The site on this Xcc1710-like domain-containing protein from Betaproteobacteria posed a problem of mixed chemistry. A loop and the adjoining helix presented phenylalanine, proline, leucine and methionine among histidine, serine and glutamine, so a binder had to cover nonpolar surface while leaving polar groups access to water or a partner. The structures and binding outcomes described here were computational estimates, and none was measured.

Target sequence: MQLHADRSDVQMVTGYGPSWIAINKQEHRNNLLLGSSGFLRPWNCSRFEDLTAAHFAELAELNAEVIIFGSGKSIRFVHPSWLQPLMQKRIGLETMDTHAACRTYNVLAGEGRNVIAALLLE

Starting minibinder, 68 residues: SPEEPEIRRLYRRLMELYYAILRHMEQGDFTSPEAQRLYDEYDRVAARLARLKRRNPEVAKRYPGGPQ

Predicted starting complex, target first:
Amino acid sequence: MQLHADRSDVQMVTGYGPSWIAINKQEHRNNLLLGSSGFLRPWNCSRFEDLTAAHFAELAELNAEVIIFGSGKSIRFVHPSWLQPLMQKRIGLETMDTHAACRTYNVLAGEGRNVIAALLLE
Amino acid sequence: SPEEPEIRRLYRRLMELYYAILRHMEQGDFTSPEAQRLYDEYDRVAARLARLKRRNPEVAKRYPGGPQ
């Protein structure tokens, strides 16, 4: 699926498929951390089952207003206690499947919000 | 499956507990007795739901969310 990005000066999702996500028209086949500030890097995890509380504590250090967690092909929730570092900093976290996360990220980033998408491709 | 109504009930309850815990955290409550009761119930419900989903793999496909 291809998406229309409204702002070329921010990192936007421009498309996705079963095993890839395109950021500013470049395809990626790895898990991603994507920020509206222009931040893009591999997310150092492999599968949902390999996530730990430490992964979410590290997200809290990125200081977004909201984290959009794309949990893969279907919605899956981590243990809510893992979100404590985010909640202590008043950083919201929303969980959804990864393609929904891409669309939600684009909406929020397009509004000028400080948002990070943490995306699993599996 | 005769266990599907219980799976559906537990799944719904688990989501209620997840968001109740988040609401306490948003209010700064991480450690009160009420918050601890929510964590404890979450863990009990999650464990039972996981066991029932393992016994009923075709039913489990209809409830793909929730902790494993």

Each step was compared with the parent, the best design up to that point. Residues belong to the binder unless identified as the target's.

Step 1 made the substitution Y42I in helix 2, where the tyrosine lay against target H79 and P80. The predicted effect was strongly negative. No reliable binding arrangement emerged. Because the substitution stood alone, the loss could be assigned to this position: the shorter, branched isoleucine probably could not replace a broad ring resting on histidine and proline.

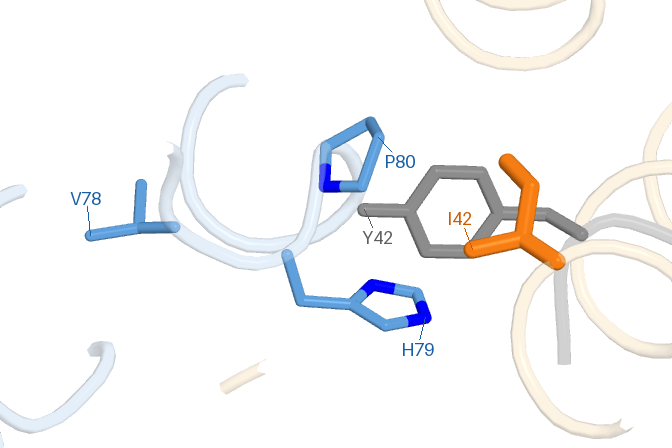
Y42I beside target V78, H79 and P80, with the old side chain gray, the new one orange and target residues blue. The close-ups each come from a single predicted structure, whose polar contacts are dashed; a bond that most other predictions lack is treated as absent in the text.

Step 2 combined Y18M, Y19D and Y42A. In helix 1, Y18 contacted target F77 and P80 and Y19 grazed target F77, while Y42 covered target H79 and P80. The calculation strongly disfavored the variant and could not place it with confidence. Stripping aromatic rings from around the target loop plausibly left too little surface to hold it.

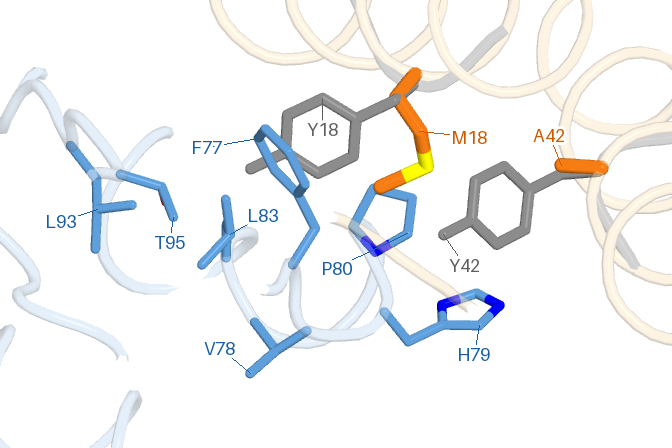
Y18M and Y42A, overlaid on the parent's pose, near target F77, H79 and P80.

In step 3, L22M altered a helix 1 contact with target L83, Y42N replaced the ring on target H79 and P80, and G66K changed a loop residue that brushed target F77. Binding was predicted to weaken greatly, and the complex was poorly defined. Given step 1, losing the ring at position 42 may have been enough, although the other substitutions were not tested separately.

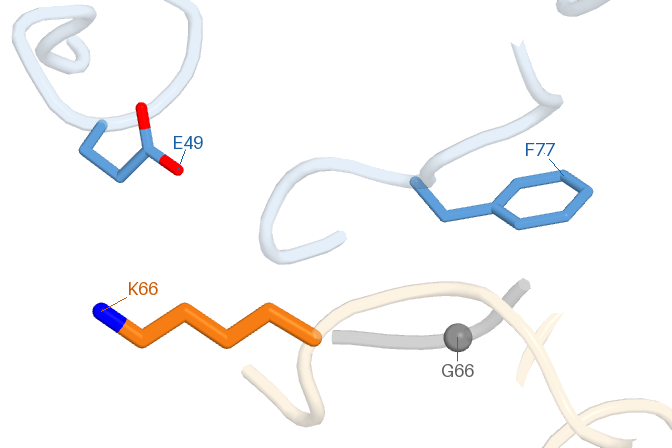
G66K, overlaid on the parent's pose, with target E49 and F77.

Step 4 introduced F30L in the loop between the helices, where phenylalanine rested on target Q84, M87 and Q88. The predicted effect was essentially neutral, and the parent was retained. L30 kept only the contact with target Q84, but L22 and E26 now reached target M87, which may have compensated for the smaller side chain.

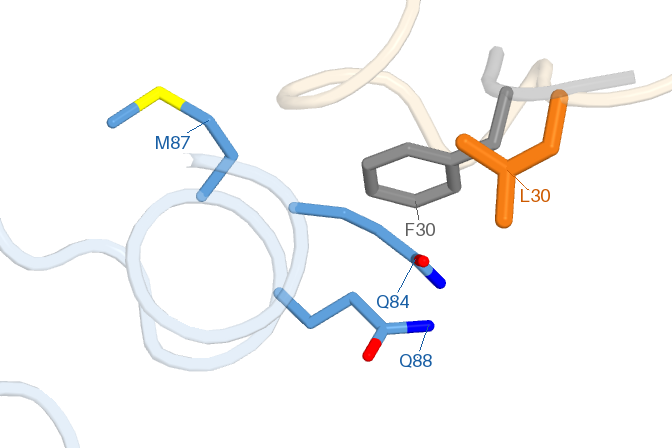
F30L beside target Q84, M87 and Q88.

Step 5 brought together Y19R, Y42R and D43N. Y19 had skimmed target F77, Y42 had covered target H79 and P80, and its neighbor D43 had hydrogen-bonded to that same histidine. The set was strongly disfavored by the calculation. No dependable contacts could be read, but a flexible, charged arginine seemed a poor replacement for the ring, and removing the carboxylate may have added to the cost.

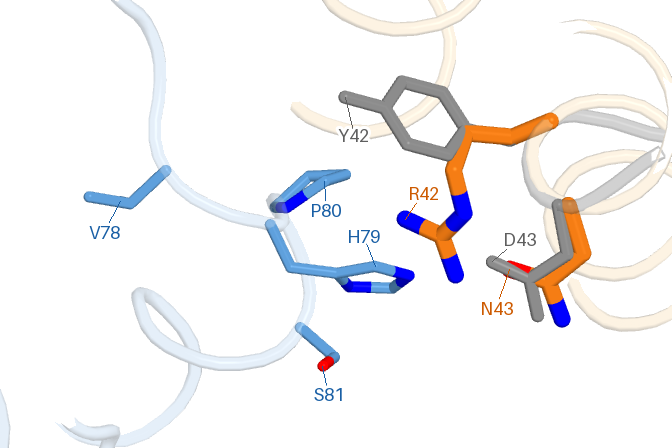
Y42R and D43N, overlaid on the parent's pose, near target H79, P80 and S81.

Step 6 comprised M25H, F30Y and Y39S. M25 in helix 1 contacted target S81 and M87, F30 spanned target Q84, M87 and Q88, and Y39 in helix 2 lightly touched target S81. The predicted effect was large and negative. H25 retained only target S81, Y30 retained only target Q84, and S39 grazed target H79. Neither H25 nor Y30 covered target M87, suggesting that more polar side chains suited this methionine poorly.

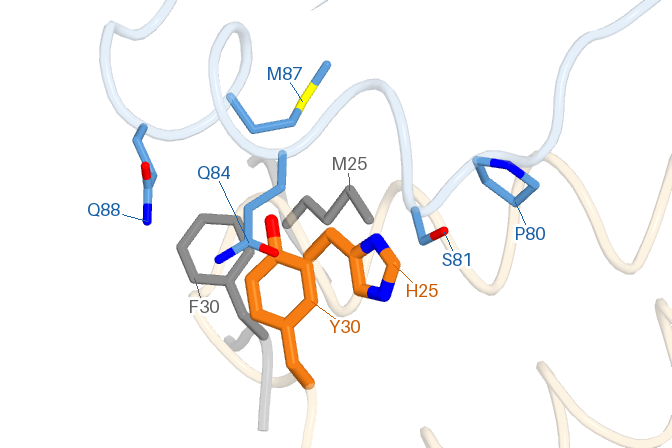
M25H and F30Y with target S81, Q84, M87 and Q88.

Step 7 tested Y19Q at the edge of target F77, F30V at the contact with target Q84, M87 and Q88, and Y42E at the contact with target H79 and P80. These were predicted to weaken binding severely, and no convincing complex was obtained. Each removed an aromatic ring, and glutamate probably added the penalty of a charge against the target's proline.

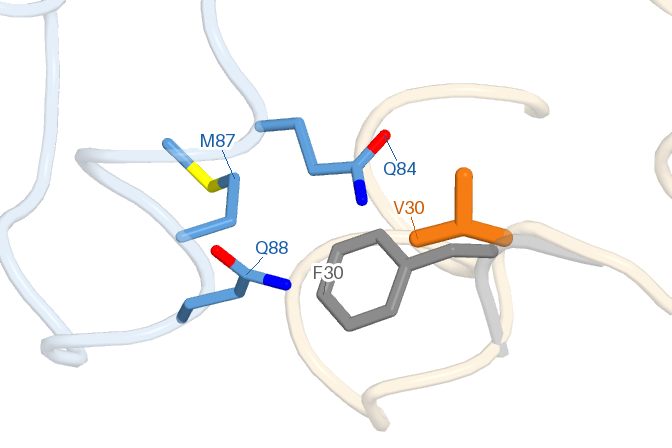
F30V, overlaid on the parent's pose, facing target Q84, M87 and Q88.

Step 8 combined M25L, T31S and P67G. M25 lay against target S81 and M87, whereas the loop residues T31 and P67 had no persistent target contact. The predicted effect was positive, and this variant became the parent. L25 contacted target Q84 and M87, S31 and G67 stayed off the target, and G65 gained a backbone-to-backbone hydrogen bond with target I75. A more flexible tail may have allowed that bond, but the gain could not be assigned to any one substitution.

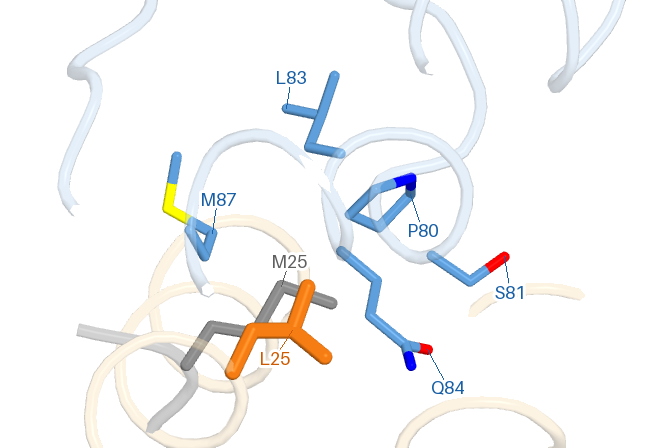
M25L among target S81, L83, Q84 and M87.

In step 9, Y18F removed the hydroxyl from the ring on target F77 and P80, L25F enlarged the residue on target Q84 and M87, and D43K replaced the hydrogen-bond partner of target H79. The calculation strongly disfavored the combination and gave no trustworthy placement. Charge reversal beside the histidine, crowding at position 25 and loss of the hydroxyl were all possible causes.

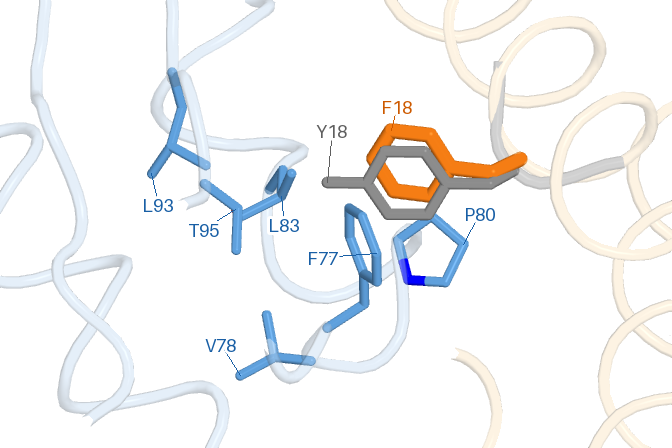
Y18F, overlaid on the parent's pose, near target F77, P80 and L83.

Step 10 introduced Y19F, L22V and R51E. Y19 had only grazed target F77, L22 had rested on target L83, and R51 in helix 2 had no lasting contact. Together they were predicted to strengthen binding, and all were carried forward. F19 now packed against target F77, V22 lightly touched target P80, L83 and M87, and E51 remained outside the interface. Elsewhere, F30 gained contact with target M87, Y39 with target H79 and P64 with target S74, while the G65 backbone hydrogen bond disappeared. A less polar ring and a smaller neighbor may have let the binder settle more closely.

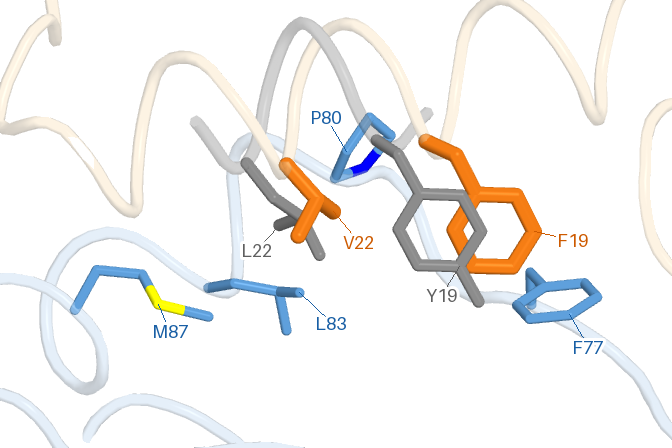
L22V and Y19F with target F77, P80, L83 and M87.

Step 11 consisted of M15E, L25V and Q68F. In the parent, M15 of helix 1 contacted target F77, L25 contacted target M87, and the terminal Q68 lay against target E49. The predicted effect was strongly negative, with the binder's position left uncertain. Glutamate was probably costly to bury against phenylalanine, and valine may have been too short to reach the methionine.

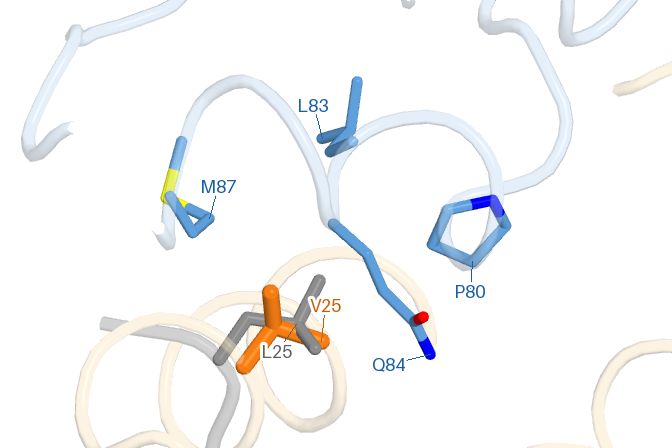
L25V near target P80, L83, Q84 and M87.

Step 12 made M15L at the contact with target F77, I21V at a helix 1 contact with target P80, and G65Q where the tail brushed target F48 and R76. The variant was disfavored by the calculation. L15 and V21 kept the same partners, and Q65 both packed against target F77 and hydrogen-bonded to its backbone. The contacts therefore did not explain the decline; looser packing or the loss of glycine's flexibility might have contributed.

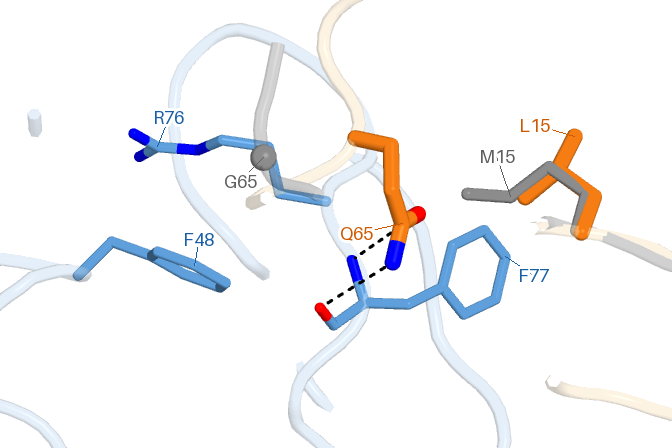
G65Q and M15L beside target F48, R76 and F77.

Step 13 joined Y18V, F30Q and P64Y. Y18 had covered target F77 and P80, F30 had covered target Q84, M87 and Q88, and P64 in the tail had lain along target S74 and R76. Binding was predicted to weaken sharply, and no reliable complex remained. Two interface rings and a rigid proline were lost together, which likely disturbed the center and both ends of the contact surface.

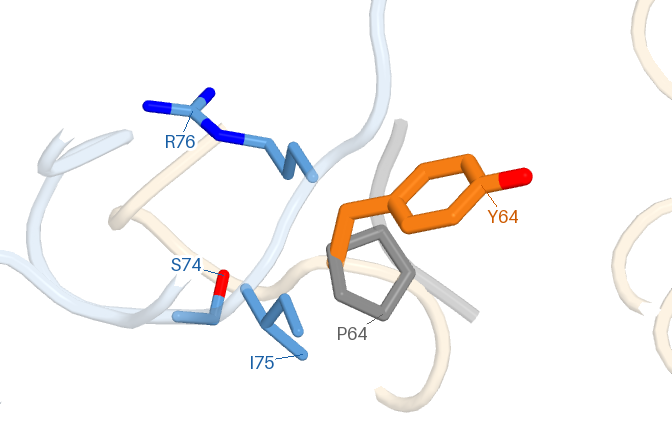
P64Y, overlaid on the parent's pose, with target S74, I75 and R76.

Step 14 was the single substitution A35L, at a helix 2 position with no consistent target contact. It was favored by the calculation and entered the parent. L35 did not engage the target either, although Y39 gained contact with target P80. The benefit was thus probably indirect, perhaps because leucine helped to position Y39 one helical turn away.

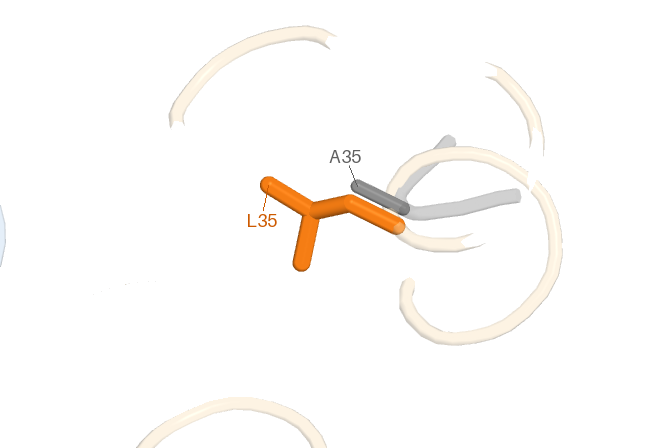
A35L, with no target residue close enough to be drawn.

Step 15 placed Y18A, I21M and V22K along helix 1. Y18 contacted target F77 and P80, I21 shared that proline, and V22 skimmed target P80 and L83. A large negative effect was predicted, without a well-defined binding mode. Alanine presumably left a gap over the target loop, while lysine brought a charge to a nonpolar patch.

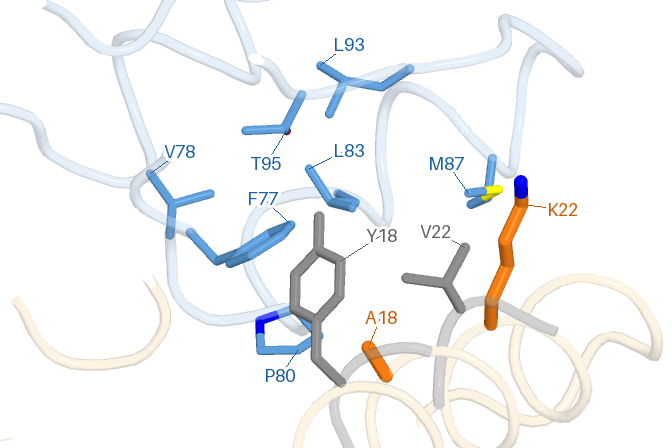
Y18A and V22K near target F77, P80, L83 and M87.

Step 16 paired Y18A with F30Q and Q68V. The two rings had rested on target F77 and P80 and on target Q84, M87 and Q88, respectively; Q68 had no stable contact in this parent. The calculation strongly disfavored the variant and could not settle its position. Loss of the rings was the likeliest cause, although their separate contributions were unresolved.

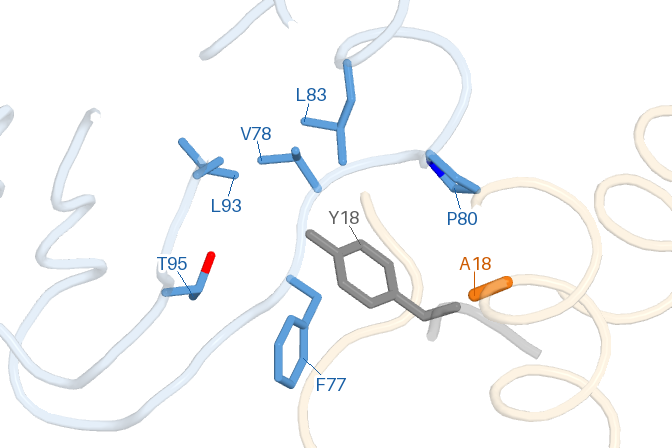
Y18A beside target F77, V78, P80 and L83.

Step 17 tested Q27E, Y42F and G65M. Q27 in helix 1 had no regular target partner, Y42 lay on target H79 and P80, and G65 grazed target F48 and R76. The predicted effect was negative. F42 preserved the tyrosine's contacts, E27 stayed off the target, and M65 reached target F77, but P64 lost target S74. The retained ring may explain why the decline was milder than in the other variants at position 42. As in step 12, a side chain at position 65 may have disturbed the tail, though the missing hydroxyl or added charge could also have mattered.

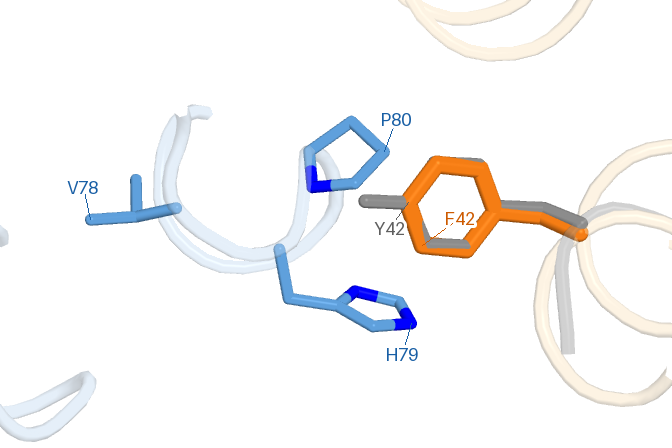
Y42F beside target V78, H79 and P80.

Step 18 made L25M, restoring the starting residue where leucine contacted target M87. Predicted binding was about unchanged, so the parent was kept. M25 touched target Q84 and M87, suggesting that either nonpolar side chain served here and cautioning against crediting step 8 to leucine alone.

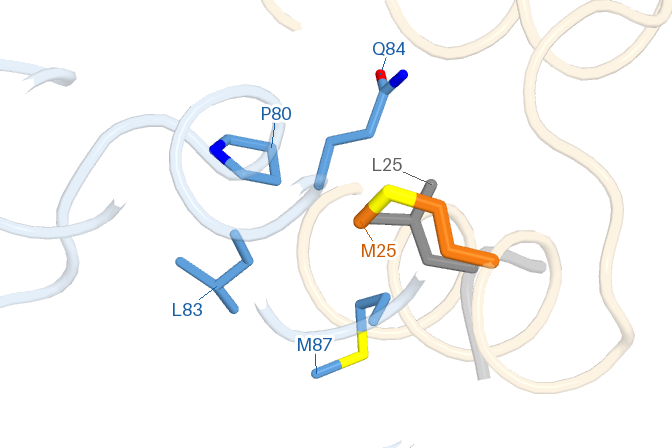
L25M with target P80, L83, Q84 and M87.

The best design overall came from step 14. It carried Y19F, L22V, M25L, T31S, A35L, R51E and P67G, had a confidently modeled interface, and was strongly favored by the calculation over the start.

Final sequence: SPEEPEIRRLYRRLMELYFAIVRHLEQGDFSSPELQRLYDEYDRVAARLAELKRRNPEVAKRYPGGGQ

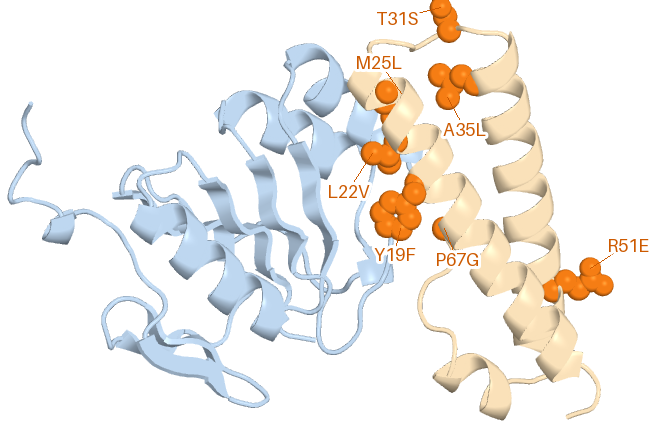
The whole final complex, with the target pale blue, the binder pale orange and side chains that differ from the start as orange spheres.

The predictions favored a binder that surrounded target F77, H79 and P80 with aromatic and other nonpolar side chains. M15, Y18 and F19 covered the target's phenylalanine, Y18 and I21 met its proline, and Y39 and Y42 lay across its histidine and proline, with D43 hydrogen-bonding to the histidine. The case for tyrosine was clearest at position 42; every variant lacking Y18 was also strongly disfavored, but always contained other substitutions.

Against target M87, the predictions accepted leucine or methionine at position 25, alongside phenylalanine at position 30, where leucine was tolerated in the starting design. They also favored leucine at position 35, outside the interface, and the best design kept P64 against target S74 and R76, followed by G65. The changes to avoid, judged mostly from combined substitutions, were removing the central rings, putting charged or polar residues on the nonpolar contacts, replacing D43, and adding a side chain at position 65.